Recognizing the helical face of a DUF86 protein

A surface that mixes hydrocarbon with charge poses a problem: a binder must cover the nonpolar groups without stranding the charged ones away from water. The target here, a DUF86 domain-containing protein from Methanomicrobiales, presents such a face, with methionine, isoleucine and phenylalanine set among carboxylates and a lysine. Its partner is a three-helix minibinder of 71 residues. All structures and binding outcomes here are computed predictions, and none comes from an assay.

Target sequence: MSKREVKLYLTDIDDAVSAIQSYTKDMTYEQLLVDRKTREAIILNFVVIGEAIKKIPQEVIDRHPEVPWKEFAGMRDKMVHGYFMISPAIIWETSRHDLAPLADAVKVLLRENA

Starting binder: SEIEELQSQKGFALKIFLLEADVQYLIDRIAELESSGDGDPEELAAHKARLVETKPKAELYRAFLDALRAQ

Here is the predicted structure of the unmutated complex.
Amino acid sequence: MSKREVKLYLTDIDDAVSAIQSYTKDMTYEQLLVDRKTREAIILNFVVIGEAIKKIPQEVIDRHPEVPWKEFAGMRDKMVHGYFMISPAIIWETSRHDLAPLADAVKVLLRENA
Amino acid sequence: SEIEELQSQKGFALKIFLLEADVQYLIDRIAELESSGDGDPEELAAHKARLVETKPKAELYRAFLDALRAQ
């Protein structure tokens, strides 16, 4: 896989994380519970993240063990088969705790591939 | 506390989601193997053993998530 192709997938991840962070800014958990449109938008972006991670070479992923890469890819796989099963609590906690390390790692990786 | 430590783990909510999805897969697969009548008994026994191990853990972790939201 070329450096250009990896950069495109890393950019997809960065854009998707930014979108989720924008959607959830200043939102409470109670607001997320009643906002189906926002939950569906977040889920779509999690699918983008998980699919893009599967395209990134393992040696690149291994540079950032602080990120739950396999869990993000695994979540996409489960959501494709039954995303109605993902609960607002899982969406909320994942968005609150795991997106910043992912975004930070992707920004470092993009700089290194420039 | 132990609950606070769980929340600090990387991808803890993702791990809970994946564990719950695995439990549901095991339930569905066991039902499929039992209904077919020609399912591999060793596969069935292995899935049942794994379900005994994983289901209480998934239930414990879900209760933790529910307690966080009740605050």

Each trial mutates the incumbent, the best binder so far. Trial 1 makes F17Y and D22L on the binder's second helix. F17 rests against target M75, K78, I86 and I90, and D22 forms a salt bridge with that same K78. The pair is predicted to weaken binding greatly. No reliable bound structure emerges, so any reason is an inference: depriving the lysine of its counter-charge is a plausible cost, but the mutations are not separated.

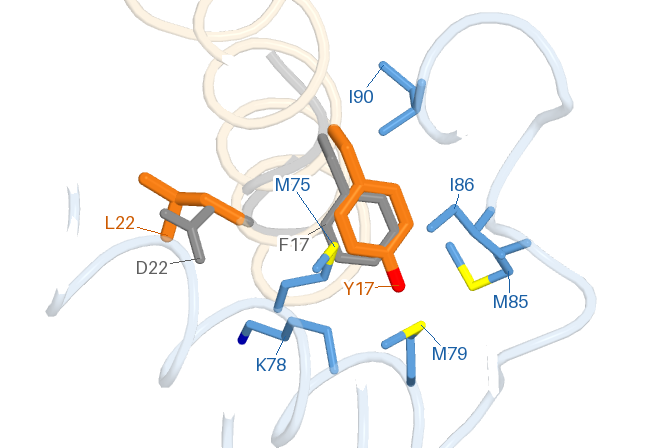
F17Y and D22L overlaid on the incumbent's pose, with old side chains gray, new ones orange, and target M75, K78, I86 and I90 blue. Only one of the repeated predictions is pictured each time, with dashes for its possible hydrogen bonds; the text counts only contacts that most of the models share.

Trial 2 makes A13M, replacing a binder alanine that touches target E93. Predicted binding falls sharply, and the variant cannot be placed with confidence. The helix probably lies too close to the target here to accommodate methionine.

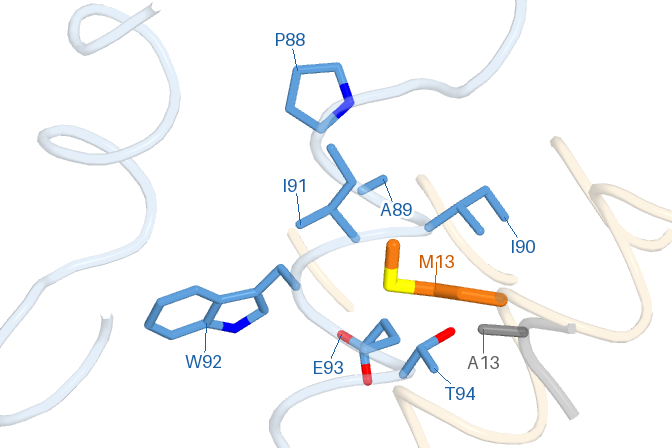
A13M overlaid on the incumbent's pose, near target I90, E93 and T94.

Trial 3 combines L18S and R69M. Binder L18 lies against target E71 and G74, while R69, on the binder's third helix, meets target Y29 and W92 and pairs with E93. Much weaker binding is predicted, with no dependable pose. Lost nonpolar cover, the lost salt bridge or both could be responsible.

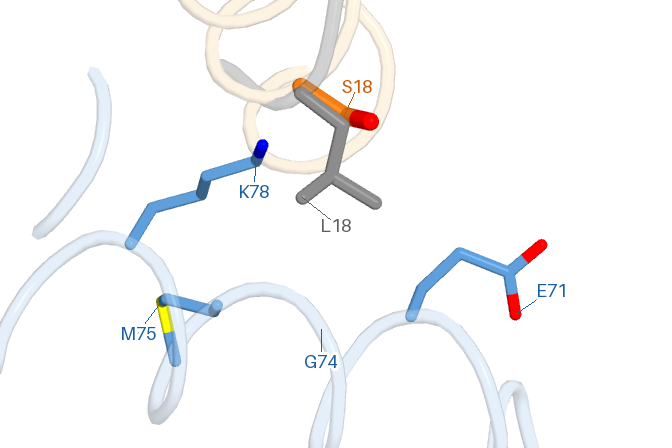
L18S overlaid on the incumbent's pose, near target E71, G74, M75 and K78.

In trial 4, L14Y changes a binder leucine nestled among target E71, F72, M75 and T94. The mutation is predicted to weaken binding severely. Its contacts are uncertain, but a hollow that suits leucine may have neither room for a rigid ring nor a partner for its hydroxyl.

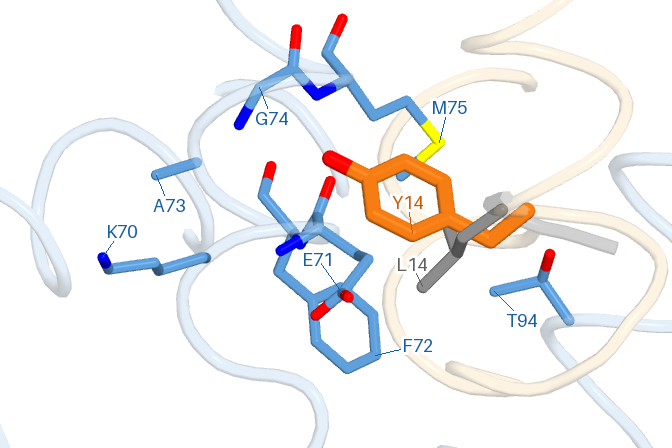
L14Y overlaid on the incumbent's pose, among target E71, F72, M75 and T94.

Trial 5 joins L14Y to F12K and L18H. Besides the two leucines already described, this replaces binder F12, which leans on target E93 and H97. Binding is again predicted to be far weaker, and the arrangement is unresolved. Since L14Y alone suffices for such a loss, little can be inferred about its companions.

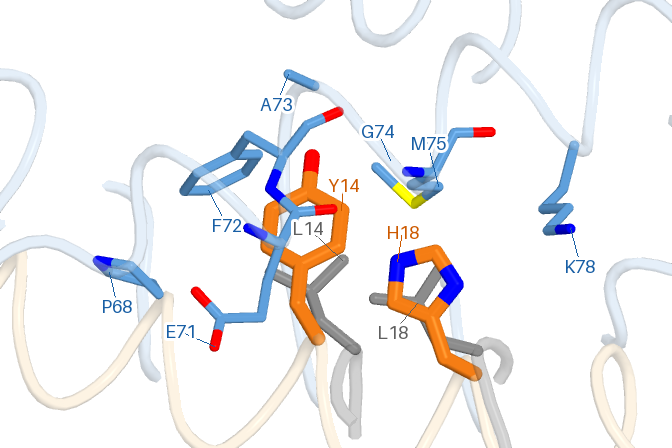
L14Y and L18H overlaid on the incumbent's pose, near target E71, F72, G74 and M75.

Trial 6 makes F12L and K15R, altering the ring beside target E93 and H97 and a lysine that touches target E71. Together they are predicted to weaken binding greatly. No trustworthy pose shows why, but preserving hydrophobicity at one position and charge at the other is apparently not enough.

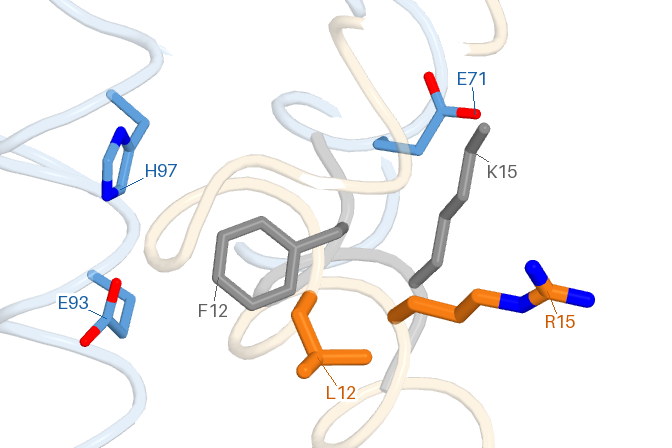
F12L and K15R overlaid on the incumbent's pose, near target E71, E93 and H97.

Trial 7 makes K10S in the loop before the binder's second helix. K10 hydrogen-bonds to the backbone of target P65 and touches target E66 and V67. Predicted binding is essentially unchanged, and the starting design remains the incumbent. Serine hydrogen-bonds to the backbone of target E66 instead, suggesting that lysine's length and charge are dispensable.

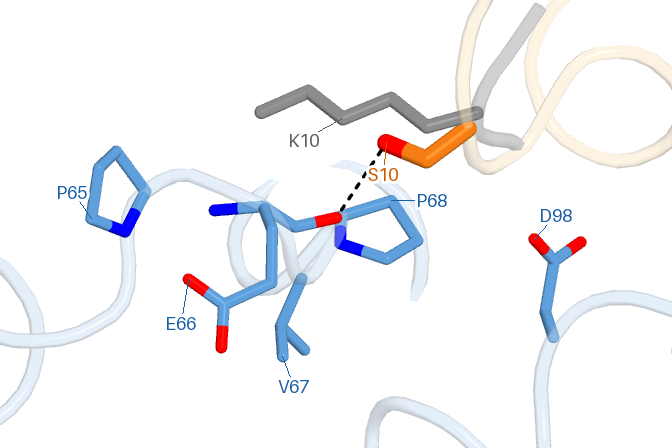
K10S beside target P65, E66, V67 and P68.

Trial 8 makes F12T alone, removing the binder ring that meets target E93 and H97. A large loss of binding is predicted, and no clear pose remains. Threonine offers less surface, and its beta-branched side chain is a poorer helix former; either could matter.

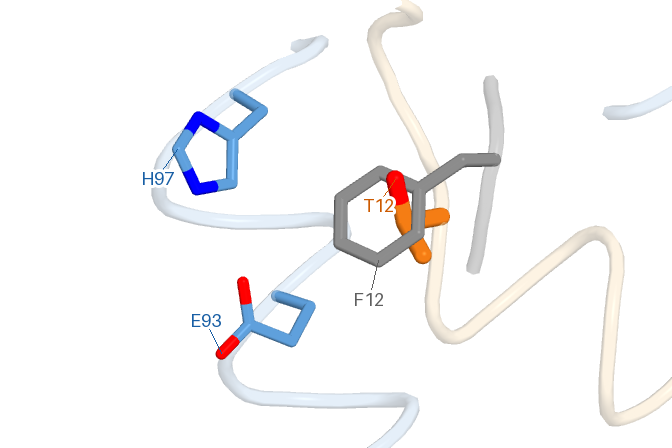
F12T overlaid on the incumbent's pose, near target E93 and H97.

Trial 9 returns to the binder lysine beside target P65, E66 and V67 with K10P. This is predicted to strengthen binding greatly, and the variant becomes the incumbent. Proline gives up the hydrogen bond and sits against target E66 and P68. Farther away, binder L18 reaches target K78 and binder Q24 reaches target Y83, while binder F12 leaves target H97. Proline restricts backbone rotation, so it may hold the loop in a shape that seats the following helix better.

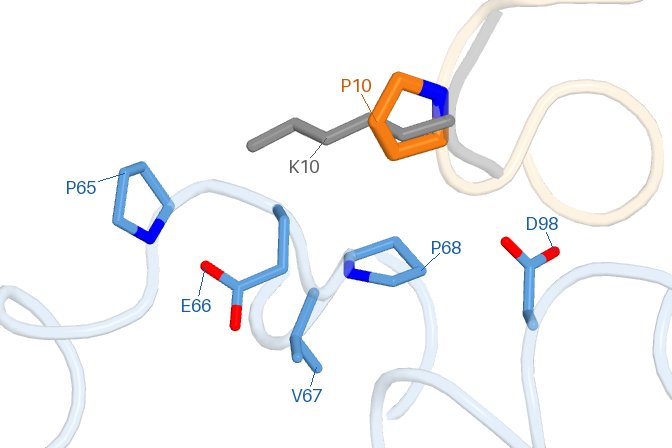
K10P beside target P65, E66, V67 and P68.

Trial 10 makes E4R and F64A on the binder's first and third helices, where neither residue steadily touches the target. The combination is predicted to weaken binding and is dropped. The new side chains make no steady contact either, yet the interface shifts: binder F17 and A21 gain target F84, binder F12 loses target E93, and the contacts just acquired by binder L18 and Q24 disappear. An indirect effect through the helical bundle is possible, but the contacts do not identify the cause.

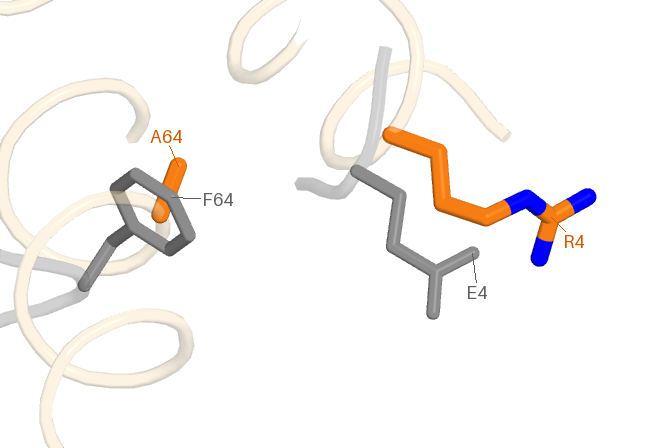
E4R and F64A, with no target residue near enough to draw.

In trial 11, P10M replaces the binder proline lying against target E66 and P68. Predicted binding drops steeply, leaving no credible pose. Renewed loop flexibility can be only part of the reason, because lysine and serine both support a defined complex. Methionine may suffer from offering neither proline's constraint nor their polar, hydrogen-bonding groups.

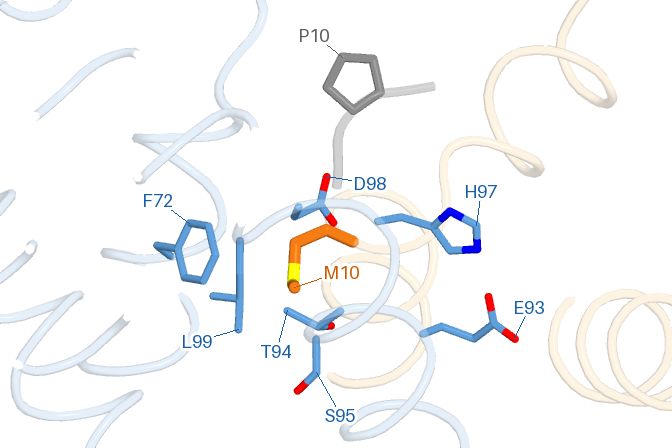
P10M overlaid on the incumbent's pose, with target F72, T94, H97 and D98.

Trial 12 pairs G11W with K15N. The backbone of binder G11 hydrogen-bonds to target D98, and binder K15 touches target E71. The variant is expected to bind far more weakly, and its placement is uncertain. The loop may need glycine's small size or backbone freedom, although removing a positive charge near the glutamate could also contribute.

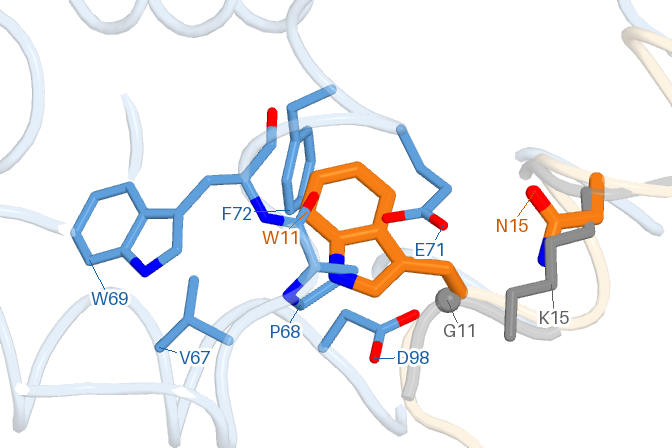
G11W and K15N overlaid on the incumbent's pose, near target P68, E71 and D98.

Trial 13 makes I16T, F17Y and L68R. Binder I16 only grazes target I90, binder F17 lies against target M75, K78, I86 and I90, and binder L68 scarcely reaches target E93. The set is predicted to strengthen binding, and all three join K10P in the new incumbent.

Binder T16 now rests on target I90. Y17 keeps the old ring's partners, adds target Y83 and hydrogen-bonds to its backbone. Binder R68 forms a salt bridge with target E93 and lies against target H97. Nearby contacts shift, with binder L14 gaining target P68 and binder F12 losing target E93, among others. The new polar pairings plausibly explain the gain, though no mutation can be credited alone. Tyrosine's acceptance here also casts suspicion on D22L in trial 1.

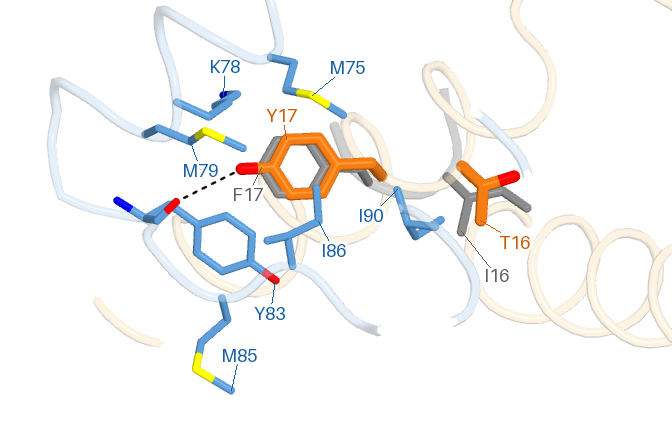
F17Y and I16T among target M75, K78, Y83, I86 and I90.

Trial 14 makes A21W, where the binder alanine touches target K78 and Y83. Predicted binding stays about level, so alanine is retained. Tryptophan keeps those neighbors and adds target F84, but binder Y17 loses its hydrogen bond to target Y83 and binder L14 leaves target P68. The added surface may simply be offset by what it disturbs.

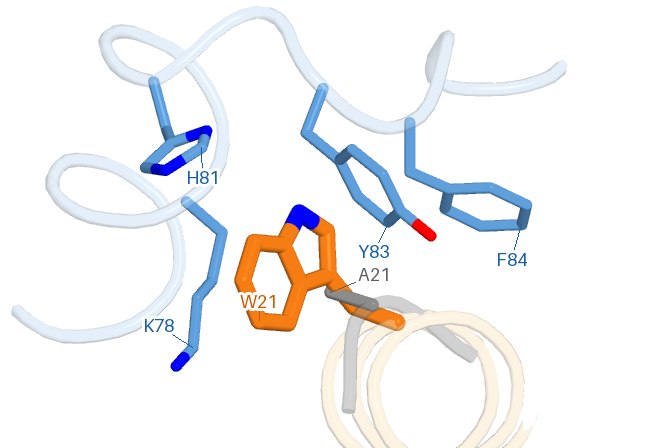
A21W beside target K78, H81, Y83 and F84.

Trial 15 combines L65F and R69M. Binder L65 contacts target I90 and E93, while binder R69 now lies along target Y29, A89, W92 and E93 without its original salt bridge. Weaker binding is predicted, and the incumbent stands. Phenylalanine adds target A89, but methionine misses target W92, and binder A13, L14 and T16 lose target T94, P68 and I90, respectively. The larger ring may prop the neighboring helix away, though the methionine could share the blame.

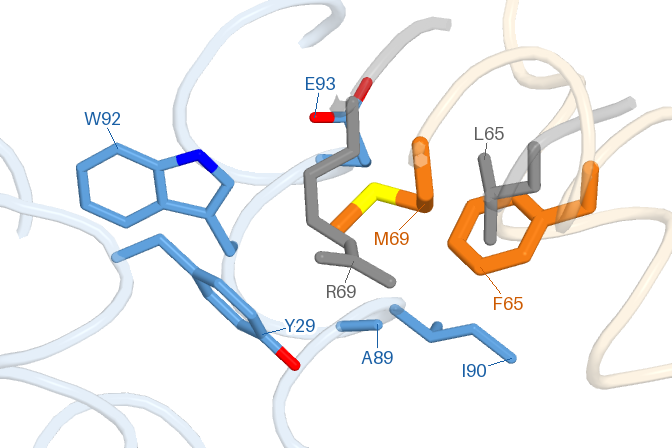
R69M and L65F against target Y29, A89, I90, W92 and E93.

Trial 16 makes F64A and R69L. Binder F64 has no lasting target contact, and binder R69 touches target Y29, A89, W92 and E93. This pair is predicted to strengthen binding, and both mutations are carried forward. A64 stays clear of the target, while leucine keeps all of arginine's neighbors. Binder L65 gains target A89, although binder G11 loses its hydrogen bond to target D98 and binder R62 leaves target I90. With binder R68 already pairing with the glutamate, leucine may cover this patch without the cost of stripping water from a charge. F64A also appears in the weakened variant of trial 10, and its own contribution is unknown.

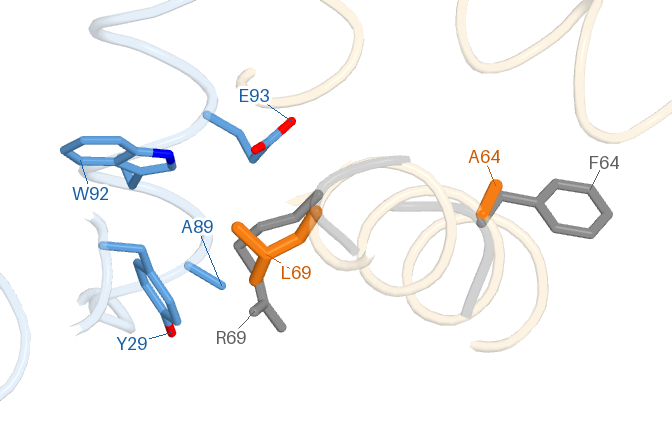
R69L and F64A, with target Y29, A89, W92 and E93.

Trial 17 makes K15Y at the binder lysine touching target E71. No appreciable change in binding is predicted, and lysine stays. Tyrosine only brushes the glutamate, binder Y17 moves its hydrogen bond from the backbone of target Y83 to that of F84, and binder L18 loses target K78. A positive charge at position 15 thus seems unnecessary in this background.

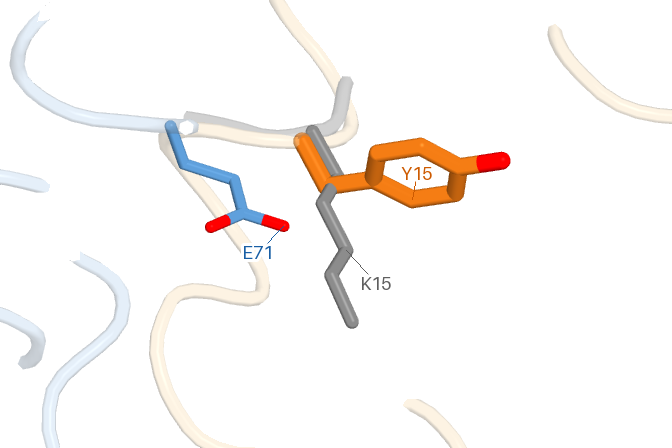
K15Y beside target E71.

The best design is the incumbent from trial 16, carrying K10P, I16T, F17Y, F64A, L68R and R69L. It is predicted to bind far more strongly than the start, through a confidently modelled interface.

Final binder: SEIEELQSQPGFALKTYLLEADVQYLIDRIAELESSGDGDPEELAAHKARLVETKPKAELYRAALDARLAQ

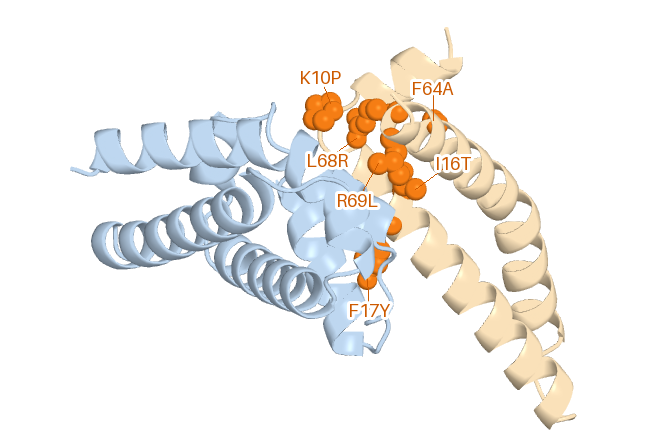
The whole final complex, with the target pale blue, the binder pale orange and side chains that differ from the start as orange spheres.

The predictions favor a binder whose second helix fits closely against the target, preceded by proline at position 10. That helix carries a small A13, leucine at 14 against target F72, M75 and T94, and tyrosine at 17, which covers target M75, I86 and I90 while hydrogen-bonding to the backbone of target Y83. The backbones of binder residues 13 and 14 engage target D98, and binder L18 and D22 meet target K78 with hydrocarbon and counter-charge. On the third helix, the favored design has leucines at 65 and 69 over the patch formed by target Y29, A89, I90 and W92, with R62 hydrogen-bonding to target S87 and R68 pairing with target E93.

The predictions disfavor added bulk at binder positions 13 and 14, methionine at 10 and, at least in the starting background, loss of the ring at 12. Replacing binder G11, L18 or D22, or enlarging L65, also looks risky, though that evidence comes only from combined mutations. Large aromatic side chains at 15 and 21 bring no predicted benefit.